Substitutions in a Minibinder Designed against YciH

The target is the stress response translation initiation inhibitor YciH from a Planctomycetota bacterium.

Target sequence: MGIVWDSESGQACPLCRRPVKSCRCVRTPVQPDTDGIVRLRIEKGGRKGKTVTVVTGLPVDGLRDLVKALKKRCGTGGSVKDTQVEFQGDHRDVIRAELVQRGLIVRG

Starting binder sequence: SDEEKKFLEEALEIVEETKGGKKEVKKELIKKAKEYDPDFVDFVNFFFNDDDDDDEFVIKTFKKQAEKDLKELN

This is the structural model for those sequences.
Amino acid sequence: MGIVWDSESGQACPLCRRPVKSCRCVRTPVQPDTDGIVRLRIEKGGRKGKTVTVVTGLPVDGLRDLVKALKKRCGTGGSVKDTQVEFQGDHRDVIRAELVQRGLIVRG
Amino acid sequence: SDEEKKFLEEALEIVEETKGGKKEVKKELIKKAKEYDPDFVDFVNFFFNDDDDDDEFVIKTFKKQAEKDLKELN
């Protein structure tokens, strides 16, 4: 369940208990916040002044499929940028509902 | 802005006139967006960034958003 040891060379993955170097559990760039909470916010800006829904803290497993599902449910475009996912338009209510249905804790 | 309105009008023409799937449409949209502003390239990429997305969904969704934005500018 948790980390069995704590040395840099012997650190084990908390999920599969393999050494971190040989762990295959987490390989994607997007990671949740430290408290495990998905956060939603609106950004208004750029030269267009258009609204973008920004989602942070999404789990790394199945992220691509989750983003595709969210795009389809919102009926909008979206992209993964570094540590966050962005969707065109204000879709916080739809995104929150889908994420909560999937068992995630959502703030925002 | 007048630039955004003009770009959106041309983008909708590109969507209607370009033969082929989303890859061909994306190519023409990016080419046009670069004539105006890098922000318009980002707008196109919100919709055309994932090769695995269904062509019809992507094109329909982009067209719907572009039409909505153009209506708000008029």

All structures and effects on binding described here are computed predictions, not measurements.

(1) The first mutant combines p.Glu4Met and p.Phe47Met. In the starting binder, the initial baseline, Glu4 of helix 1 lies against the target's Lys48 and forms a salt bridge with its Lys50, while Phe47 of helix 3 rests on target residues Thr76, Gly77 and Gln88. Predicted affinity falls. The mutant cannot be placed reliably on the target, and either the lost charge or the lost ring could be responsible.

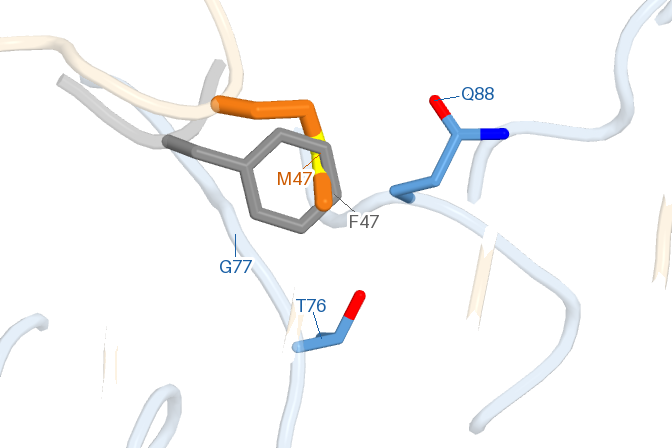
The p.Phe47Met site near Thr76, Gly77 and Gln88, with the old side chain gray, the new one orange and target residues blue. Here and below, any dashes link polar atoms that lie close in one sampled model; only those that persist from model to model count as bonds in the text.

(2) The substitution p.Asn49Ser shortens a binder loop residue that only grazes the target's Ser79. It is predicted to be neutral, and the baseline stands. Serine brushes the target's Gly78 and Ser79, so one marginal contact appears to replace another.

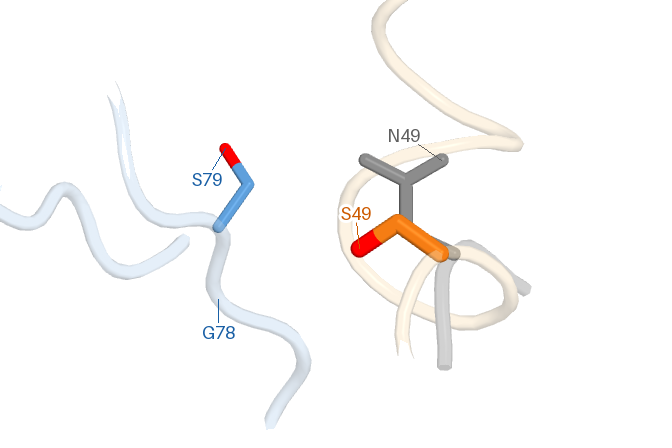
The p.Asn49Ser substitution beside target residues Gly78 and Ser79.

(3) In p.Phe46Met, helix 3 gives up a ring that covers the target's Val52, Gly77, Gly78 and Glu86, at a position hydrogen-bonded to Gly78 backbone to backbone. This mutant is a better predicted binder and becomes the baseline. Met46 keeps that bond and lies on Gly77, Gly78 and Gln88. The binder's Asn49 now also bonds to the Gly78 backbone, and its Phe43 and Phe57 reach the target's Arg47 and Lys71, respectively. A flexible side chain may let neighboring residues settle closer.

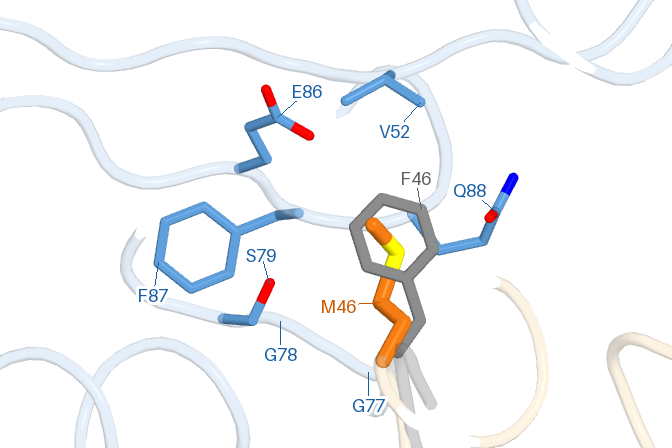
The p.Phe46Met substitution with target residues including Val52, Gly77, Gly78, Glu86 and Gln88.

(4) With p.Phe47Pro, proline replaces the binder's ring on the target's Thr76, Gly77 and Gln88. Predicted affinity falls sharply. No dependable bound arrangement emerges. Proline offers less surface and lacks an amide hydrogen, so it probably both weakens packing and distorts helix 3.

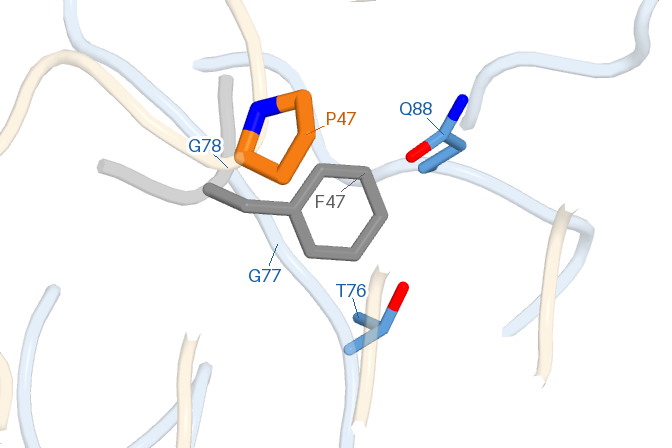
The p.Phe47Pro site near target residues Thr76, Gly77, Gly78 and Gln88.

(5) Next, p.Asp52Glu accompanies p.Gln65Glu. The binder's loop residue Asp52 pairs with the target's Arg64 and hydrogen-bonds through backbone to its Lys68, while Gln65 of helix 4 leans on the target's Gln88. The pair is predicted to boost binding and is carried forward. These contacts persist, Glu52 adds packing against Arg64, and the binder's Met46 extends to the target's Val52 and Glu86. Longer reach and extra negative charge both plausibly suit this basic surface, though their contributions cannot be separated.

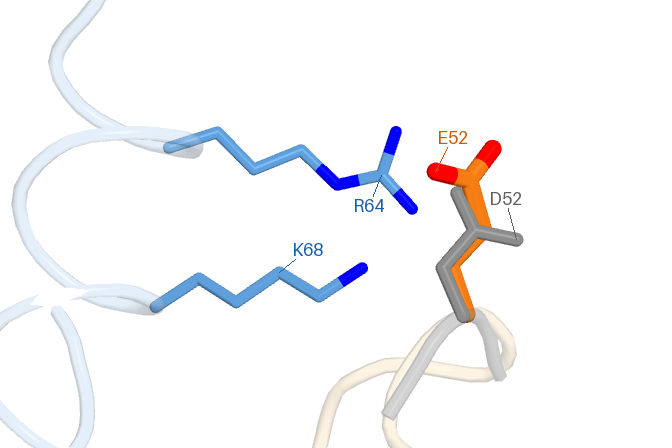
The p.Asp52Glu substitution beside the target's Arg64 and Lys68.

(6) Helix 3 receives p.Asp42Tyr and p.Phe43Met. Asp42 has only glancing contact with the target's Lys81, whereas Phe43 lies against its Arg47 and Gln88. The mutant ranks far lower. Tyr42 hydrogen-bonds to the target's Glu86, but Met43 scarcely reaches Gln88, and the binder's Met46 packing and Asn49 bond at target Gly78 disappear. The new bond seems poor compensation for this loosening.

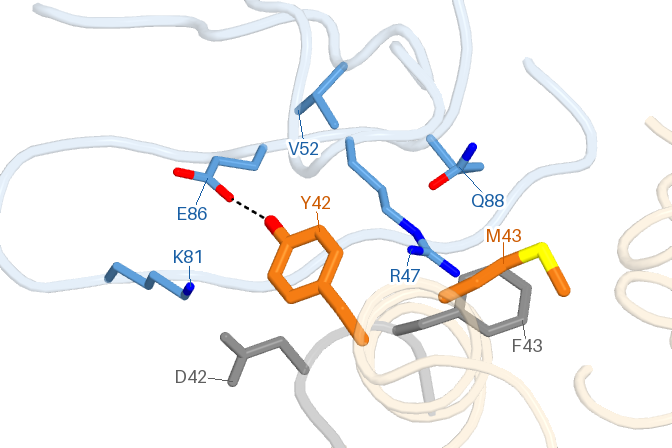
The p.Asp42Tyr and p.Phe43Met substitutions with target residues Arg47, Val52, Lys81, Glu86 and Gln88.

(7) The substitutions p.Asp42Gln and p.Phe47Asn put amides in place of the binder's acid near target Lys81 and its ring on target Thr76, Gly77 and Gln88. The result is a much poorer predicted binder. Its position on the target is uncertain. Asparagine probably covers too little of the ring's footprint, although the lost charge may also matter.

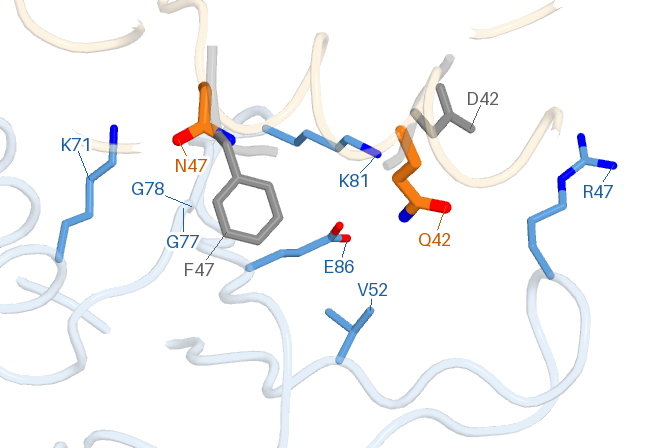
The p.Phe47Asn and p.Asp42Gln sites with target residues including Gly77, Gly78, Lys81 and Glu86.

(8) Here p.Asn49Ser returns alongside p.Glu72Tyr. The binder's Asn49 now bonds to the target's Gly78 backbone and rests on its Ser79, and Glu72 of helix 4 pairs with target Lys50. The combination is predicted to be deleterious. Ser49 makes only faint contact, Tyr72 finds no stable partner, and the binder's Asp69 stops packing against Lys50. Serine was neutral before Asn49 acquired its hydrogen bond, so either substitution could now be costly.

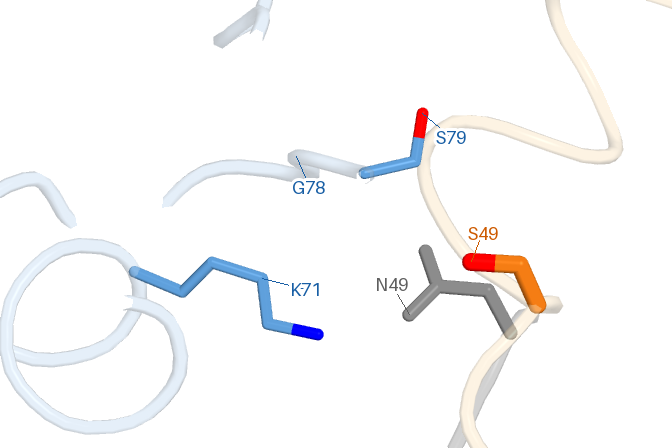
The p.Asn49Ser substitution near the target's Lys71, Gly78 and Ser79.

(9) The substitution p.Phe47Tyr adds a hydroxyl to the binder's ring on target Thr76, Gly77 and Gln88. Predicted affinity rises, making this the new baseline. Tyr47 preserves the packing and hydrogen-bonds to Thr76. That bond is the likely benefit, added to a flat ring well suited to the backbone exposed at a glycine.

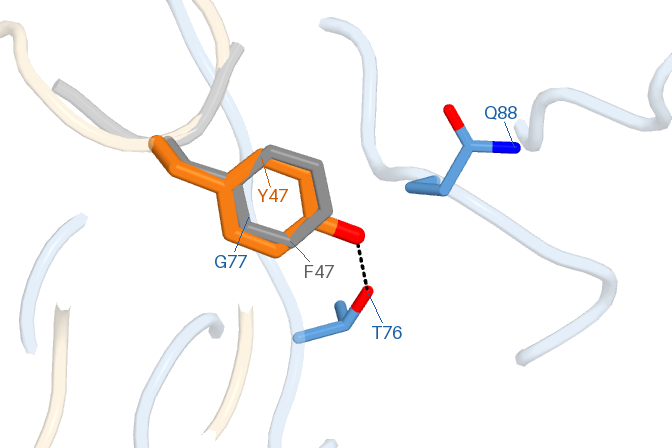
The p.Phe47Tyr substitution with the target's Thr76, Gly77 and Gln88.

(10) This mutant carries p.Asp42Asn and p.Phe43Leu, affecting the binder's slight contact with target Lys81 and its packing on target Arg47. Together they are predicted to diminish binding greatly. Asn42 has no lasting contact, Leu43 merely skims the target's Gln88, and the binder's Phe57 leaves target Lys71 and Gly75. As in mutant 6, the acid and the ring go together, so either or both may be needed.

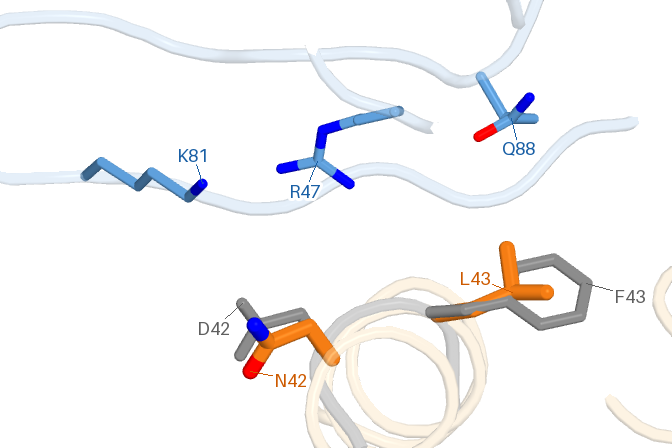
The p.Phe43Leu and p.Asp42Asn substitutions near target residues Arg47, Lys81 and Gln88.

(11) In p.Asp39Ile with p.Glu72Arg, the binder loses two acids: Asp39 of helix 3, which grazes the target's Arg47 and Lys48, and Glu72, paired with its Lys50. The mutant ranks higher and replaces the baseline. Ile39 lies on the target's Gly46 and Arg47. Arg72 bonds to the Lys48 backbone, despite sitting near the like-charged Lys50, which gains a salt bridge from the binder's Glu65. The added packing and bonding may together outweigh the repulsion.

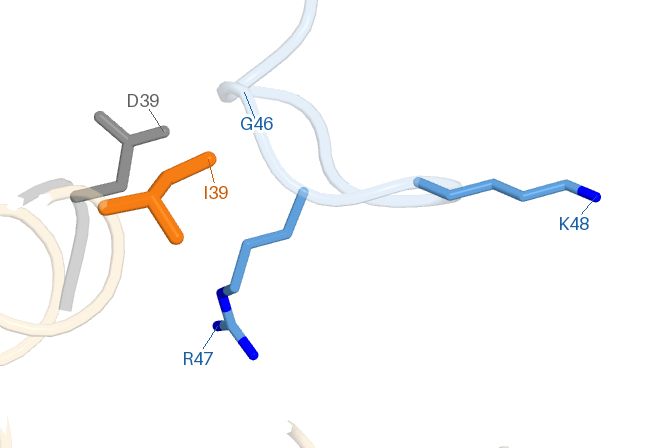
The p.Asp39Ile substitution beside the target's Gly46, Arg47 and Lys48.

(12) The substitution p.Asn49Gln lengthens a binder residue that hydrogen-bonds to the target's Lys71 and Gly78 backbone and rests on its Ser79. Predicted affinity is essentially unchanged, and Asn49 is retained. Glutamine keeps the Ser79 contact but bonds instead to the target's Val80 backbone, apparently an even exchange.

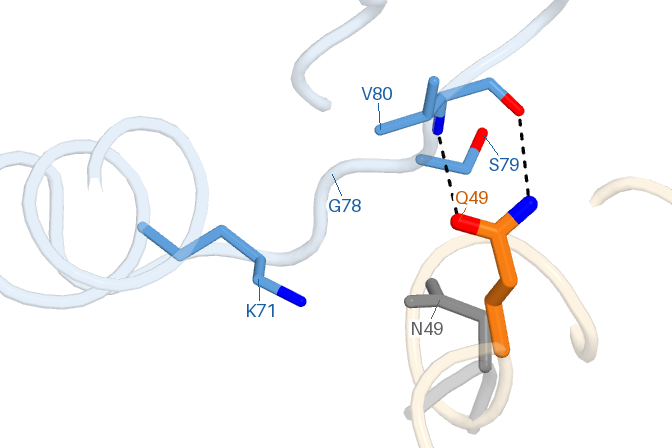
The p.Asn49Gln substitution with target residues Lys71, Gly78, Ser79 and Val80.

(13) With p.Glu4Tyr, a ring replaces the binder's acid that now pairs with the target's Arg47. The substitution is predicted to be strongly deleterious. Tyr4 settles against target Lys50, while the binder's Ile39, Phe40 and Phe43 all lose Arg47. In this setting, the salt bridge may be what holds the arginine against helix 3.

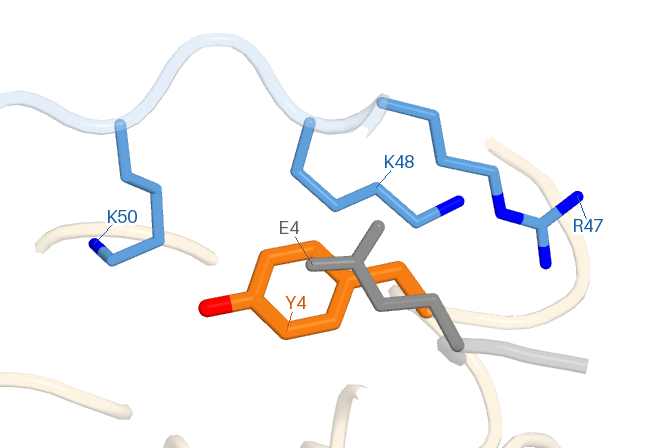
The p.Glu4Tyr substitution near the target's Arg47, Lys48 and Lys50.

(14) The next mutant combines p.Met46Tyr and p.Glu65Tyr. The binder's Met46 covers target Gly77, Gly78 and Glu86 and bonds to the Gly78 backbone, while its Glu65 pairs with target Lys50 and touches Gln88. Predicted affinity drops steeply. The complex cannot be modelled with confidence. A ring at 46 would reverse the favorable change of mutant 3, but the lost salt bridge is another possible cause.

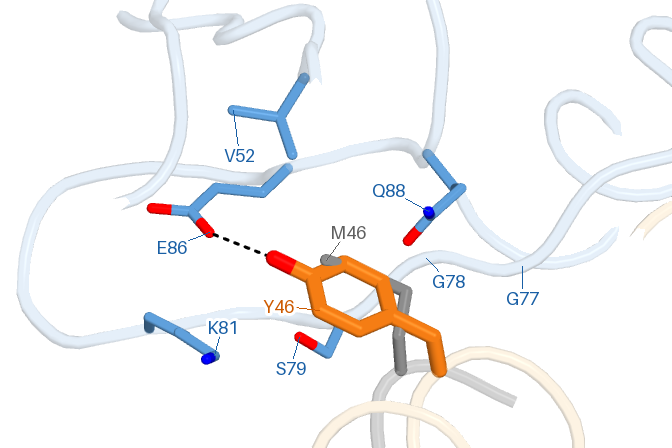
The p.Met46Tyr site with target residues including Val52, Gly77, Gly78 and Glu86.

(15) Together, p.Glu4Trp and p.Glu65Gln remove the binder's acids paired with the target's Arg47 and Lys50, respectively. This is a far poorer predicted binder. No trustworthy placement is found, perhaps because the basic loop loses charge partners while having to accommodate a bulky indole.

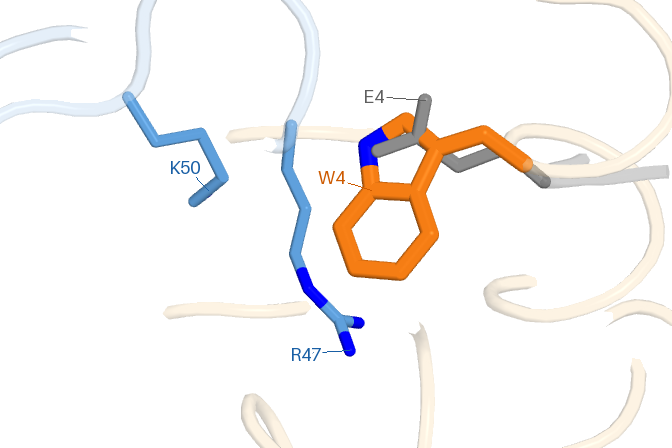
The p.Glu4Trp site near the target's Arg47 and Lys50.

(16) Helix 4 receives p.Thr61Leu and p.Asp69Tyr. Thr61 sits against the target's Gly75, and Asp69 forms salt bridges with its Arg47 and Lys50. The mutant ranks much lower. Its binding mode is unresolved, and both crowding at Gly75 and the missing charge are plausible explanations.

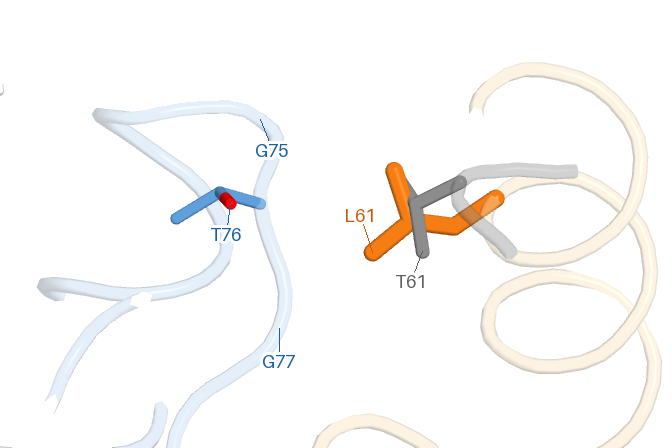
The p.Thr61Leu site near target residues Gly75, Thr76 and Gly77.

(17) The substitution p.Lys64Arg conserves the charge of a helix 4 residue with no consistent target contact. It is predicted to diminish binding severely. Arg64 of the binder bonds to the target's Gly75 backbone, while binder residues Glu4, Phe40 and Phe43 let go of target Arg47 and contacts shift toward Lys48 and Lys50. These changes do not readily explain so large an effect.

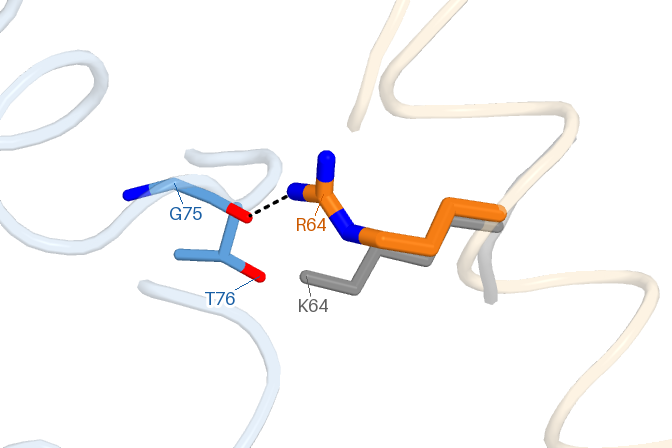
The p.Lys64Arg substitution beside the target's Gly75 and Thr76.

(18) Now p.Glu4Tyr is combined with p.Phe40Asp. Both original binder residues engage the target's Arg47, Glu4 by a salt bridge and Phe40 by packing. The pair is predicted to be beneficial and becomes the baseline. Tyr4 lies along the target's Lys48 and hydrogen-bonds to its Lys50. The binder's Asp40 and Asp37 pair with Lys48, its Ile39 moves there from Arg47, and its Asp42 bridges to target Lys81. Since Tyr4 alone ranks far lower on the same background, Asp40 makes the difference, probably by supplying an acid that reorganizes the contacts around Lys48. Asp40 is untested without Tyr4.

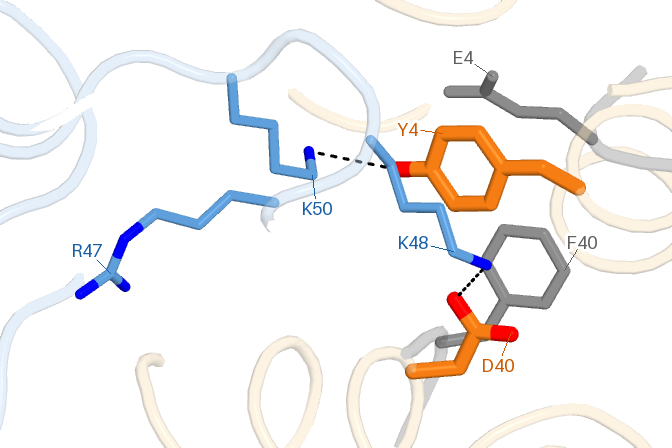
The p.Glu4Tyr and p.Phe40Asp substitutions with the target's Arg47, Lys48 and Lys50.

(19) In p.Tyr47Glu with p.Asp53Leu, the binder gives up the ring that bonds to target Thr76 and covers Gly77 and Gln88, along with a loop acid paired with target Lys71. Predicted affinity falls markedly. No credible complex is obtained. Glutamate probably suits this uncharged patch poorly, and leucine cannot replace the salt bridge.

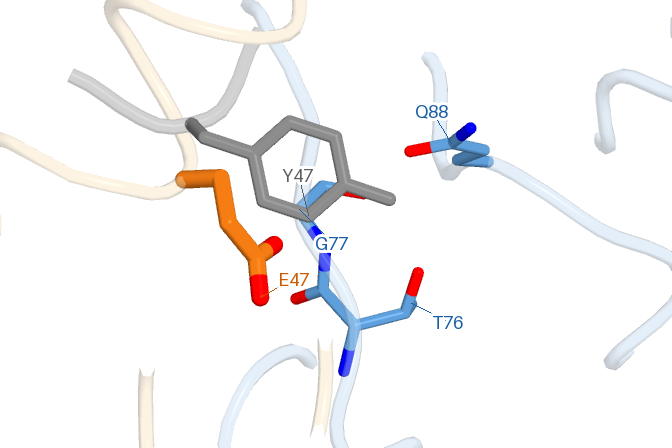
The p.Tyr47Glu site near the target's Thr76, Gly77 and Gln88.

Mutant 18 is the best design overall, with a confidently modelled interface and a far higher rank than the start. It carries p.Glu4Tyr, p.Asp39Ile, p.Phe40Asp, p.Phe46Met, p.Phe47Tyr, p.Asp52Glu, p.Gln65Glu and p.Glu72Arg.

Final binder sequence: SDEYKKFLEEALEIVEETKGGKKEVKKELIKKAKEYDPIDVDFVNMYFNDDEDDDEFVIKTFKKEAEKDLKRLN

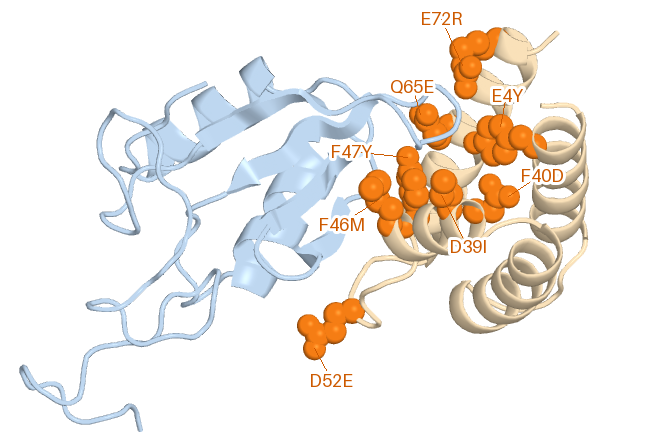
The final complex, with the target pale blue, the binder pale orange and side chains that differ from the start as orange spheres.

The predictions favor a binder that packs closely over the target's Gly75 to Gly78 and Gln88. At binder position 46 they favor flexible methionine, with its backbone bonded to target Gly78, and at 47 an aromatic ring, preferably tyrosine for its bond to target Thr76. The binder's Phe57 and Thr61 extend this packing, while position 49 accepts either amide side chain.

Around this center, the predictions favor acids facing the target's basic residues: binder Asp37 and Asp40 at Lys48, Asp42 at Lys81, Asp50 and Glu52 at Arg64, Asp53 at Lys71, and Glu65 and Asp69 at Lys50. Charge is not the only consideration, as the binder's Tyr4, Ile39 and Phe43 lie along target Lys48 and Lys50, and its Arg72 bonds to the Lys48 backbone.

The changes to avoid in the binder are nonaromatic residues at 47, arginine at 64, and removal of the acid at 4 without one at 40. Replacing Asp42, Phe43, Asp53, Thr61, Glu65 or Asp69 is also disfavored, though that evidence comes only from paired substitutions.